# Mutating a minibinder against a nucleotidyl transferase domain

The target was a polymerase nucleotidyl transferase domain-containing protein from Geosporobacter ferrireducens: MRNFKREIENLKEGIARRFHPKAIVVFGSCAAGTATEKSDIDLCVIIETDNKRKLNGVMSEYIYAEDGLDFDQPVDLLIYTPEEWDKHVKTPGSFANLIEKKGEMIYG

The starting design was an 86-residue minibinder: MLTPRQRRRAENIARSFYRQRLRYERYGRPGDYPLLPPNNPEFMREVVEVLRPVFPPGATPEELYRFLREAFAELERERERERRRQ

The predicted pose of the binder on its target:
Amino acid sequence: MRNFKREIENLKEGIARRFHPKAIVVFGSCAAGTATEKSDIDLCVIIETDNKRKLNGVMSEYIYAEDGLDFDQPVDLLIYTPEEWDKHVKTPGSFANLIEKKGEMIYG
Amino acid sequence: MLTPRQRRRAENIARSFYRQRLRYERYGRPGDYPLLPPNNPEFMREVVEVLRPVFPPGATPEELYRFLREAFAELERERERERRRQ
């Protein structure tokens, strides 16, 4: 069983410093305590933007290109604006609701 | 020629974007995802741009695109094998 605590902390600090999100939530196997050597790190980033697609690309480029972010896992980024998050977070069956119930807020 | 570290990071990028595509296929609802359809040429171009800094400076766009296509094809074969075991 792996928890990737060091890697997640590095990602949190890098993303927070560069992008100033409102919140970051880890979800998936890392949050559930079931991560293995082959697990992805799943991060939900709540951040104001008018172009989530472009931001996903820019943020992905940053985390993989930044030499100081030492990790060997795939990182899955999921971006919500605060408005989208608030709209969906209480809706049963939505992915935002799943993240709220099963994820762990690590920044915000 | 990629070093082992460069190859690992490039493969991880490909895997993360492949998973984003799968999530779009499953959930494809406005507001739950910031993702492109899997067949959108902008999607592949964006992944290539994320790959570029990980590759050696002399890598050509064709090399990046070939790497990405091959990585996605292997991930799809893995997914097919997983389904057959179930």

The site combined an acidic patch (target D40, D42 and D76), exposed hydrophobic side chains (P74, L78 and F95) and a helix bearing R53, S60, E61 and Y64. The binder's first helix ran from target D72 and Y64 past the acidic patch to F95. Its following loop covered target L78, and its second helix lay against the target helix. All structures and binding outcomes here were predicted computationally, not measured.

## Trial 1: R8F, R19M, Y27K

Changing R to F at position 8, R to M at position 19 and Y to K at position 27 brought a large predicted loss. In the first helix, R8 had formed a salt bridge with target D72, R19 had engaged the acidic patch, and Y27 had rested on target F95. The variant could not be placed reliably, so blame could not be apportioned.

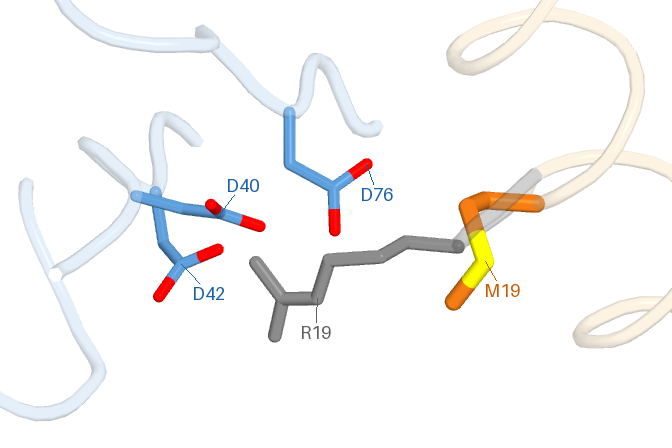
R to M at position 19 near target D40, D42 and D76, with the old side chain gray, the new one orange and target residues blue. Throughout, dashed lines are the polar contacts of just the one model drawn; the discussion ignores those that don't recur across predictions.

## Trial 2: P34A, E46R

With P to A at position 34 and E to R at position 46, predicted affinity hardly moved. The loop alanine gave up proline's packing on target L78. In the second helix, R46 still lay against target R53, although like charges replaced a salt bridge. Neither lost contact seemed essential, and the starting design remained the baseline.

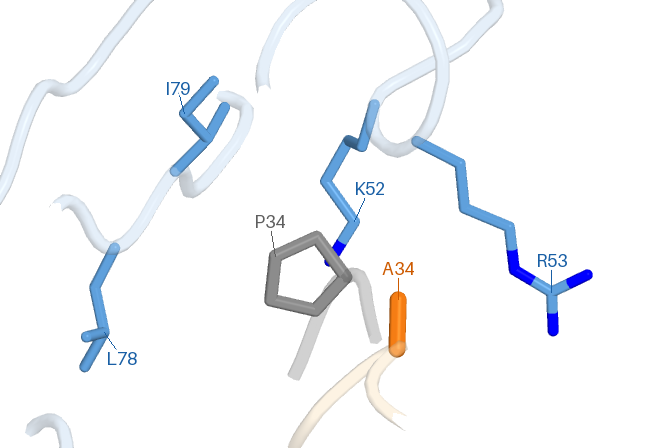
P to A at position 34, with target K52, R53, L78 and I79.

## Trial 3: R19N, E46D

Mutating R to N at position 19 and E to D at position 46 gave a predicted gain, and both were kept. N19 traded arginine's salt bridges across the acidic patch for a hydrogen bond to target D40. The shorter D46 stayed paired with target R53, which binder E42 now also touched. Compact polar side chains may have let the helices seat better, though neither mutation was tested alone.

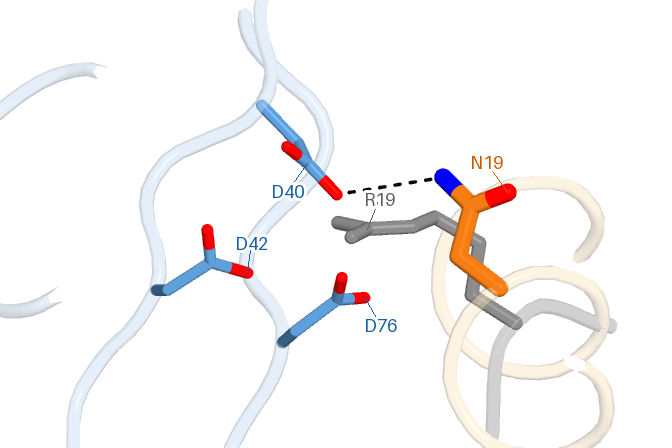
R to N at position 19, with target D40, D42 and D76.

## Trial 4: I13V, F17Y, P53V

Predicted affinity rose with I to V at position 13, F to Y at position 17 and P to V at position 53, making this the baseline. V13 preserved the packing on target Y64. Where F17 had simply leaned on target S60, tyrosine's hydroxyl allowed hydrogen bonds to N56 and S60. V53 reached target A65 as well as E61, and removing proline may have steadied the second helix. Any of the three could have contributed.

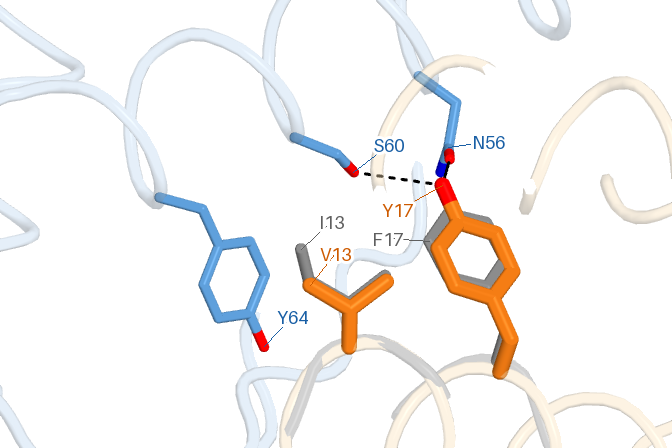
F to Y at position 17 and I to V at position 13, with target N56, S60 and Y64.

## Trial 5: Y17Q, V53W

The design carrying Y to Q at position 17 and V to W at position 53 ranked far lower. Q17 made no lasting contact in place of tyrosine's hydrogen bonds. W53 hydrogen-bonded to target E61 but left A65. The binder's loop contacts shifted too, suggesting that the bulky indole, the missing ring or both had disturbed the fit.

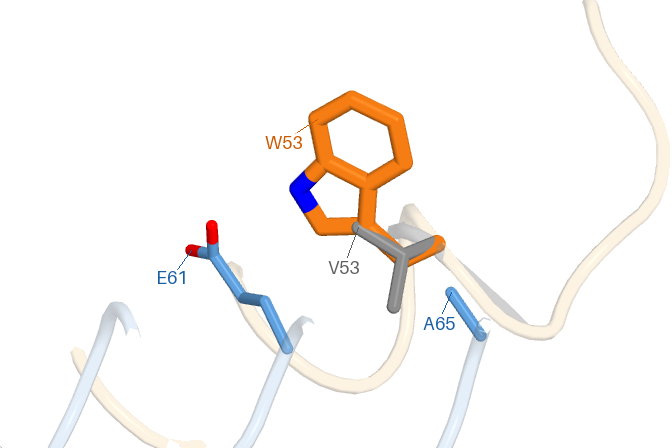
V to W at position 53, with target E61 and A65.

## Trial 6: R9Y, Y17L, R29Q

Together, R to Y at position 9, Y to L at position 17 and R to Q at position 29 were expected to make a much weaker binder. All three original residues had made hydrogen bonds: R9 to the backbone of target Y64, Y17 to N56 and S60, and the loop's R29 to the backbone of G93. No trustworthy complex emerged, perhaps because several anchors went at once.

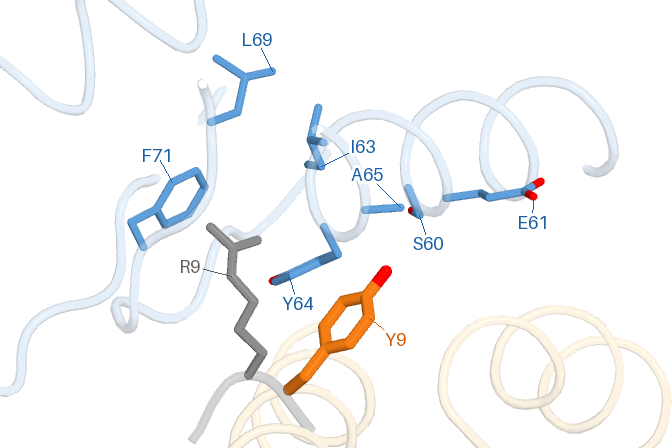
R to Y at position 9, with target residues including Y64 and F71.

## Trial 7: R9K, D32L

Substituting R to K at position 9 and D to L at position 32 left the ranking about level, and the baseline stood. Lysine, another long, flexible donor, kept the hydrogen bond to the backbone of target Y64. In the loop, L32 lost aspartate's bonds to target Y80 and F95 and only grazed K52, apparently at little cost.

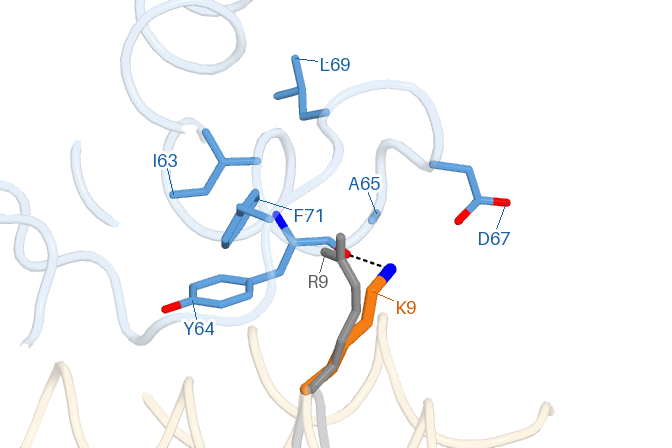
R to K at position 9, with target residues including Y64 and F71.

## Trial 8: Y17F, E49R, V50Q

Predicted affinity fell sharply after Y to F at position 17, E to R at position 49 and V to Q at position 50. F17 lost its hold on target N56 and S60. R49 gained a salt bridge to target E61 but approached the positive R53. Q50 hydrogen-bonded to target S60, which may not have repaid the cost of burying an amide where valine had packed.

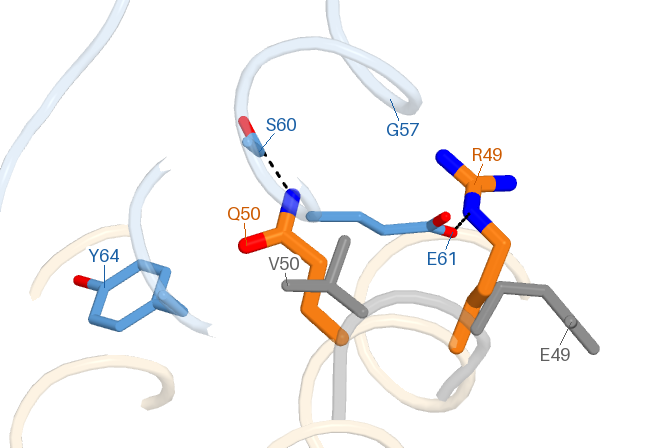
V to Q at position 50 and E to R at position 49, with target G57, S60, E61 and Y64.

## Trial 9: V13S, V50L

A large predicted loss followed V to S at position 13 and V to L at position 50. Serine still touched target Y64 but offered the ring less nonpolar surface. Leucine spread across target S60, E61 and Y64, while binder Y17 lost its hydrogen bonds. Shrinking one side chain and enlarging the other may have shifted both helices on the target.

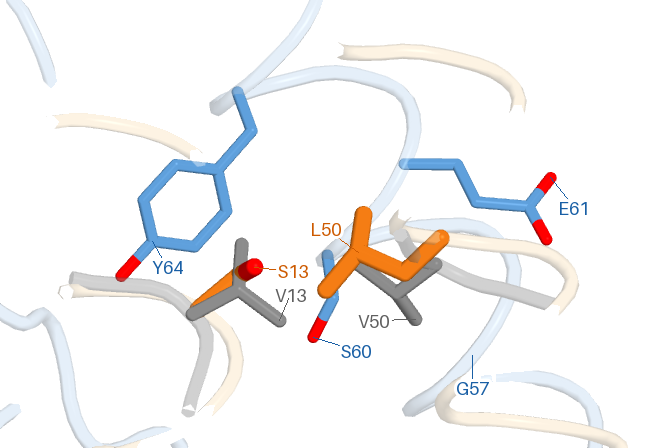
V to L at position 50 and V to S at position 13, with target G57, S60, E61 and Y64.

## Trial 10: Y17T, Y27A

The variant with Y to T at position 17 and Y to A at position 27 was predicted to bind about as well as the baseline and was not kept. T17 lost the bonds to target N56 and S60, while A27 still met F95. New contacts, from binder Q20 to target D76 and binder P30 to target F95, may have compensated. Neither tyrosine looked indispensable.

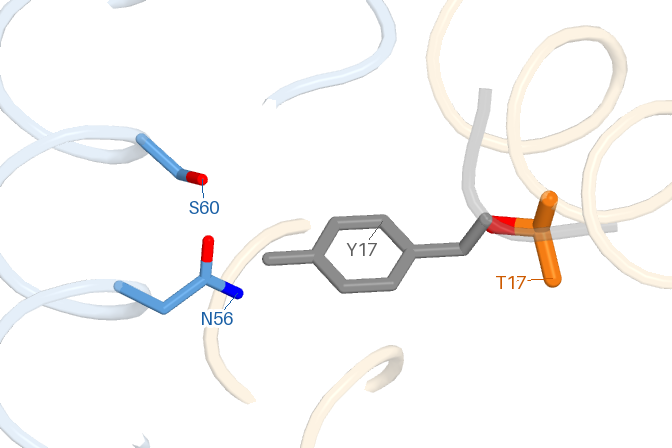
Y to T at position 17, with target N56 and S60.

## Trial 11: P30Y, V50Q

With P to Y at position 30 and V to Q at position 50, the design ranked lower. The loop's Y30 gained packing along target G93, S94 and F95, and Q50 bonded to the backbone of target G57 and E61, but binder Y17 lost its hydrogen bonds. A larger residue at position 50 had again accompanied a loss, suggesting limited room against the target helix.

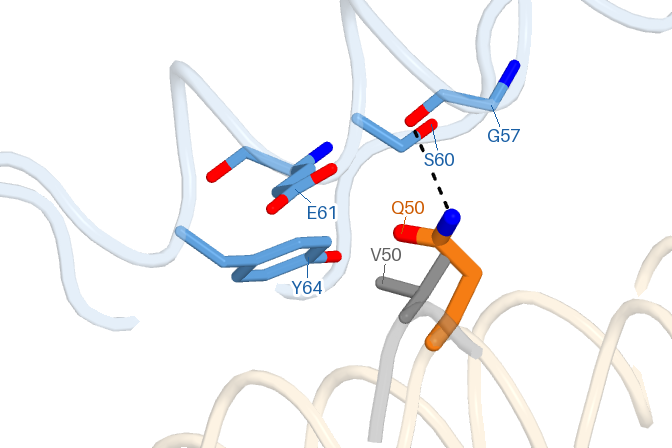
V to Q at position 50, with target G57, S60, E61 and Y64.

## Trial 12: S16A, L64R

Introducing S to A at position 16 and L to R at position 64 produced a design predicted to bind better, which became the baseline. Serine had only brushed the target, whereas alanine, a good helix former, packed against the nonpolar ring of P74. Binder position 64, in the third helix, made no stable contact before or after, although binder R52 gained a salt bridge to target E61. Alanine offered the simpler explanation, but R64 could have acted indirectly.

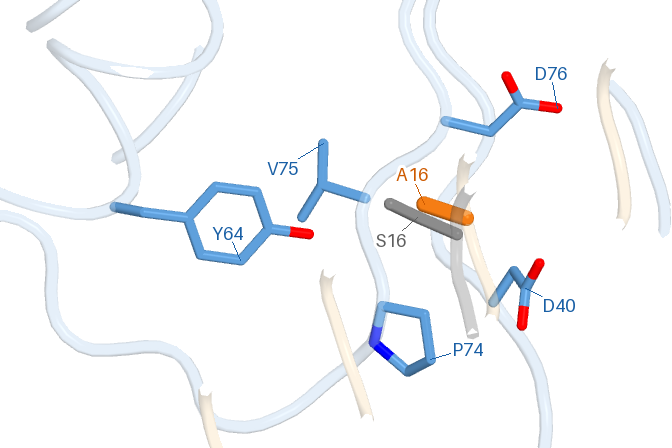
S to A at position 16, with target residues including P74, V75 and D76.

## Trial 13: R15T, Y18F

No clear predicted change came from R to T at position 15 and Y to F at position 18, and neither was retained. Threonine rested on target P74 as arginine had, so that contact seemed not to need a charge. Position 18 stayed clear of the interface with either ring.

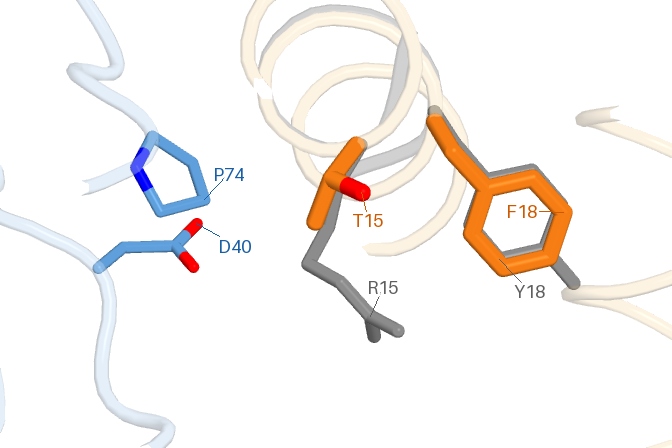
R to T at position 15 and Y to F at position 18, with target D40 and P74.

## Trial 14: G31A, Y33F

The loop mutations G to A at position 31 and Y to F at position 33 ranked alongside the baseline without replacing it. A31 lost a glancing contact with target H88, and F33 settled on target F95, whereas tyrosine had skimmed K52. The added aromatic packing brought no evident advantage.

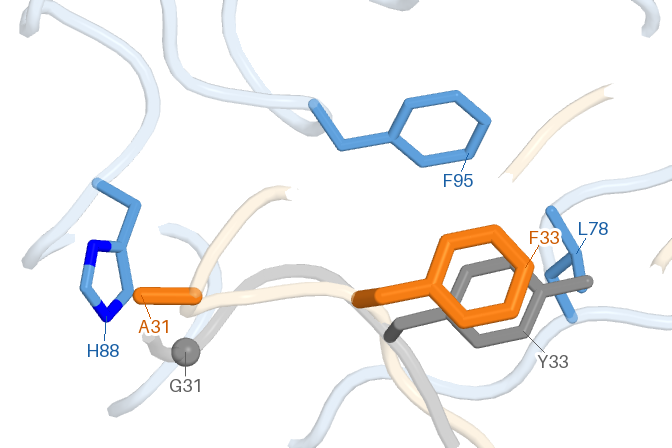
Y to F at position 33 and G to A at position 31, with target L78, H88 and F95.

## Trial 15: P34Q, L36K

Predicted affinity held steady with P to Q at position 34 and L to K at position 36, so the baseline stayed. Q34 gave up the packing on target L78, and K36 left target R53, plausibly through charge repulsion. The loop again appeared forgiving.

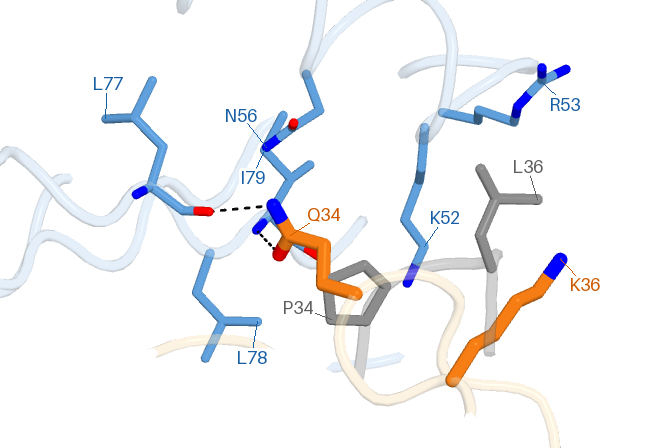
P to Q at position 34 and L to K at position 36, with target residues including R53 and L78.

## Trial 16: A16S, Y17F

Reverting A to S at position 16 and Y to F at position 17 made little predicted difference, and the baseline was unchanged. This time serine packed on target P74 and V75 and hydrogen-bonded to Y64. F17 lay against target S60, while binder Q20 took over the bonding to N56, possibly covering for the missing hydroxyl.

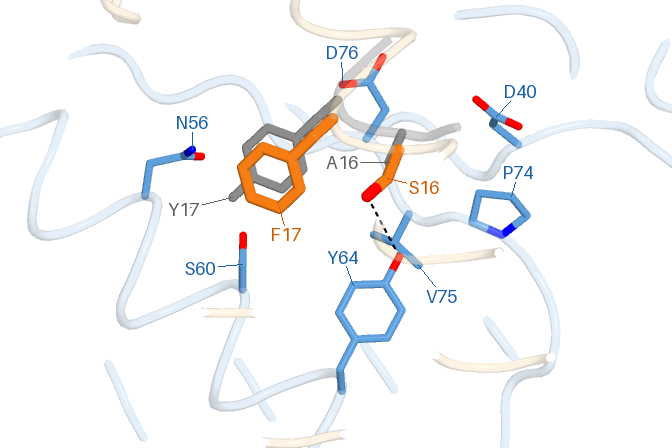
A to S at position 16 and Y to F at position 17, with target residues including N56, S60, Y64 and P74.

## Trial 17: V13E, E42D, V53P

The combination of V to E at position 13, E to D at position 42 and V to P at position 53 was predicted to bind far worse. V13 had packed on target Y64, E42 had paired with R53, and V53 had covered E61 and A65. No dependable binding mode remained. A carboxylate against the aromatic ring was a likely culprit, though the shorter acid and helix-breaking proline could have contributed.

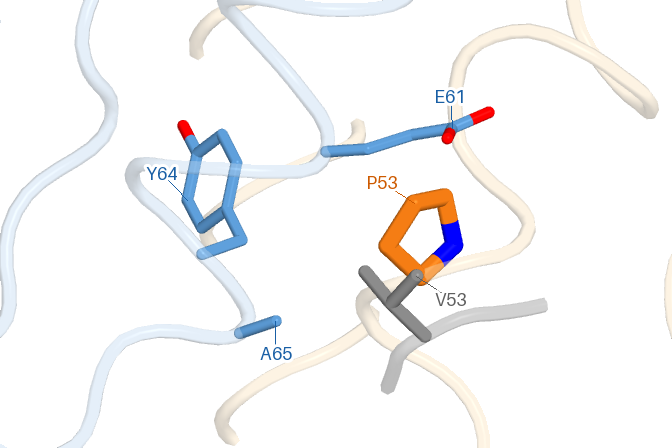
V to P at position 53, laid onto the earlier design's pose, with target E61, Y64 and A65.

## Trial 18: N12I, R15K, V54W

Changing N to I at position 12, R to K at position 15 and V to W at position 54 caused a steep predicted loss. Isoleucine could not reproduce asparagine's hydrogen bond to the backbone of target D72, while K15 still met P74. W54 pressed on target Y64, and binder R9 switched its backbone partner from Y64 to F71. The missing bond and crowding around Y64 were both plausible causes.

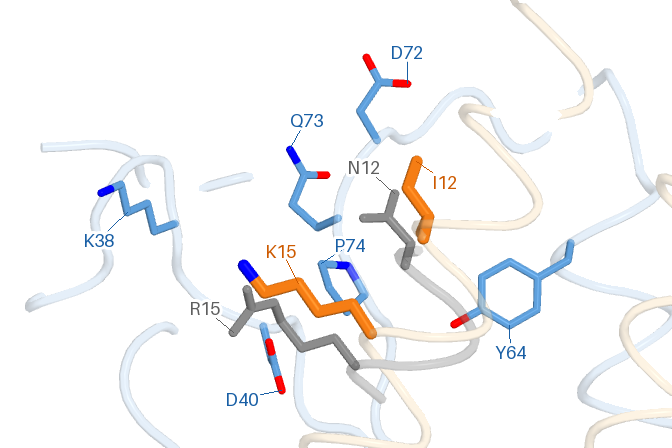
N to I at position 12 and R to K at position 15, with target residues including D72, Q73 and P74.

## The final design

The best design came from trial 12 and ranked far higher than the start. It carried N19 and D46 from trial 3, V13, Y17 and V53 from trial 4, and its own A16 and R64.

Its sequence was: MLTPRQRRRAENVARAYYNQRLRYERYGRPGDYPLLPPNNPEFMRDVVEVLRVVFPPGATPEERYRFLREAFAELERERERERRRQ

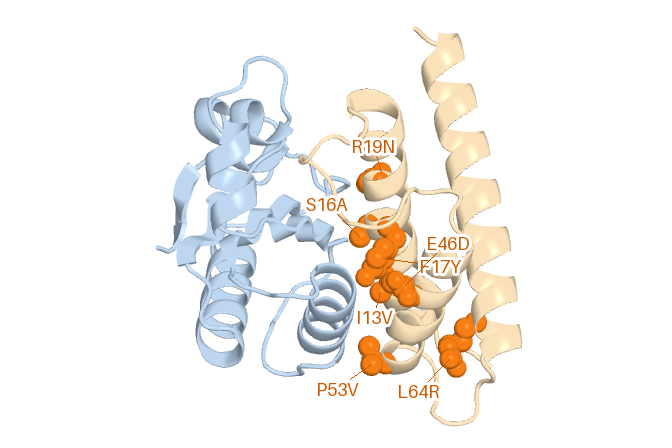
The whole final complex, with the target pale blue, the binder pale orange and side chains that differ from the start as orange spheres.

## What this target wants from a binder

The predictions favored compact nonpolar side chains at the center of the interface: binder V13 on target Y64, A16 on P74, and V50 and V53 along S60, E61 and A65. Around these they favored hydrogen-bond donors to the target backbone, with arginine or lysine at binder position 9 and asparagine at 12. The best design also placed N19 at target D40, acids at 42 and 46 beside target R53, and arginines at 8, 23 and 52 opposite target D72, D76 and E61.

Binder position 17 accepted tyrosine, phenylalanine or threonine in suitable company, and positions 15, 18 and much of the loop were tolerant. The predictions disfavored designs with a polar or charged residue at 13, anything tried in place of valine at 50, or tryptophan at 53 or 54, even when new contacts appeared. Because mutations always came in groups, each of these preferences remained an inference.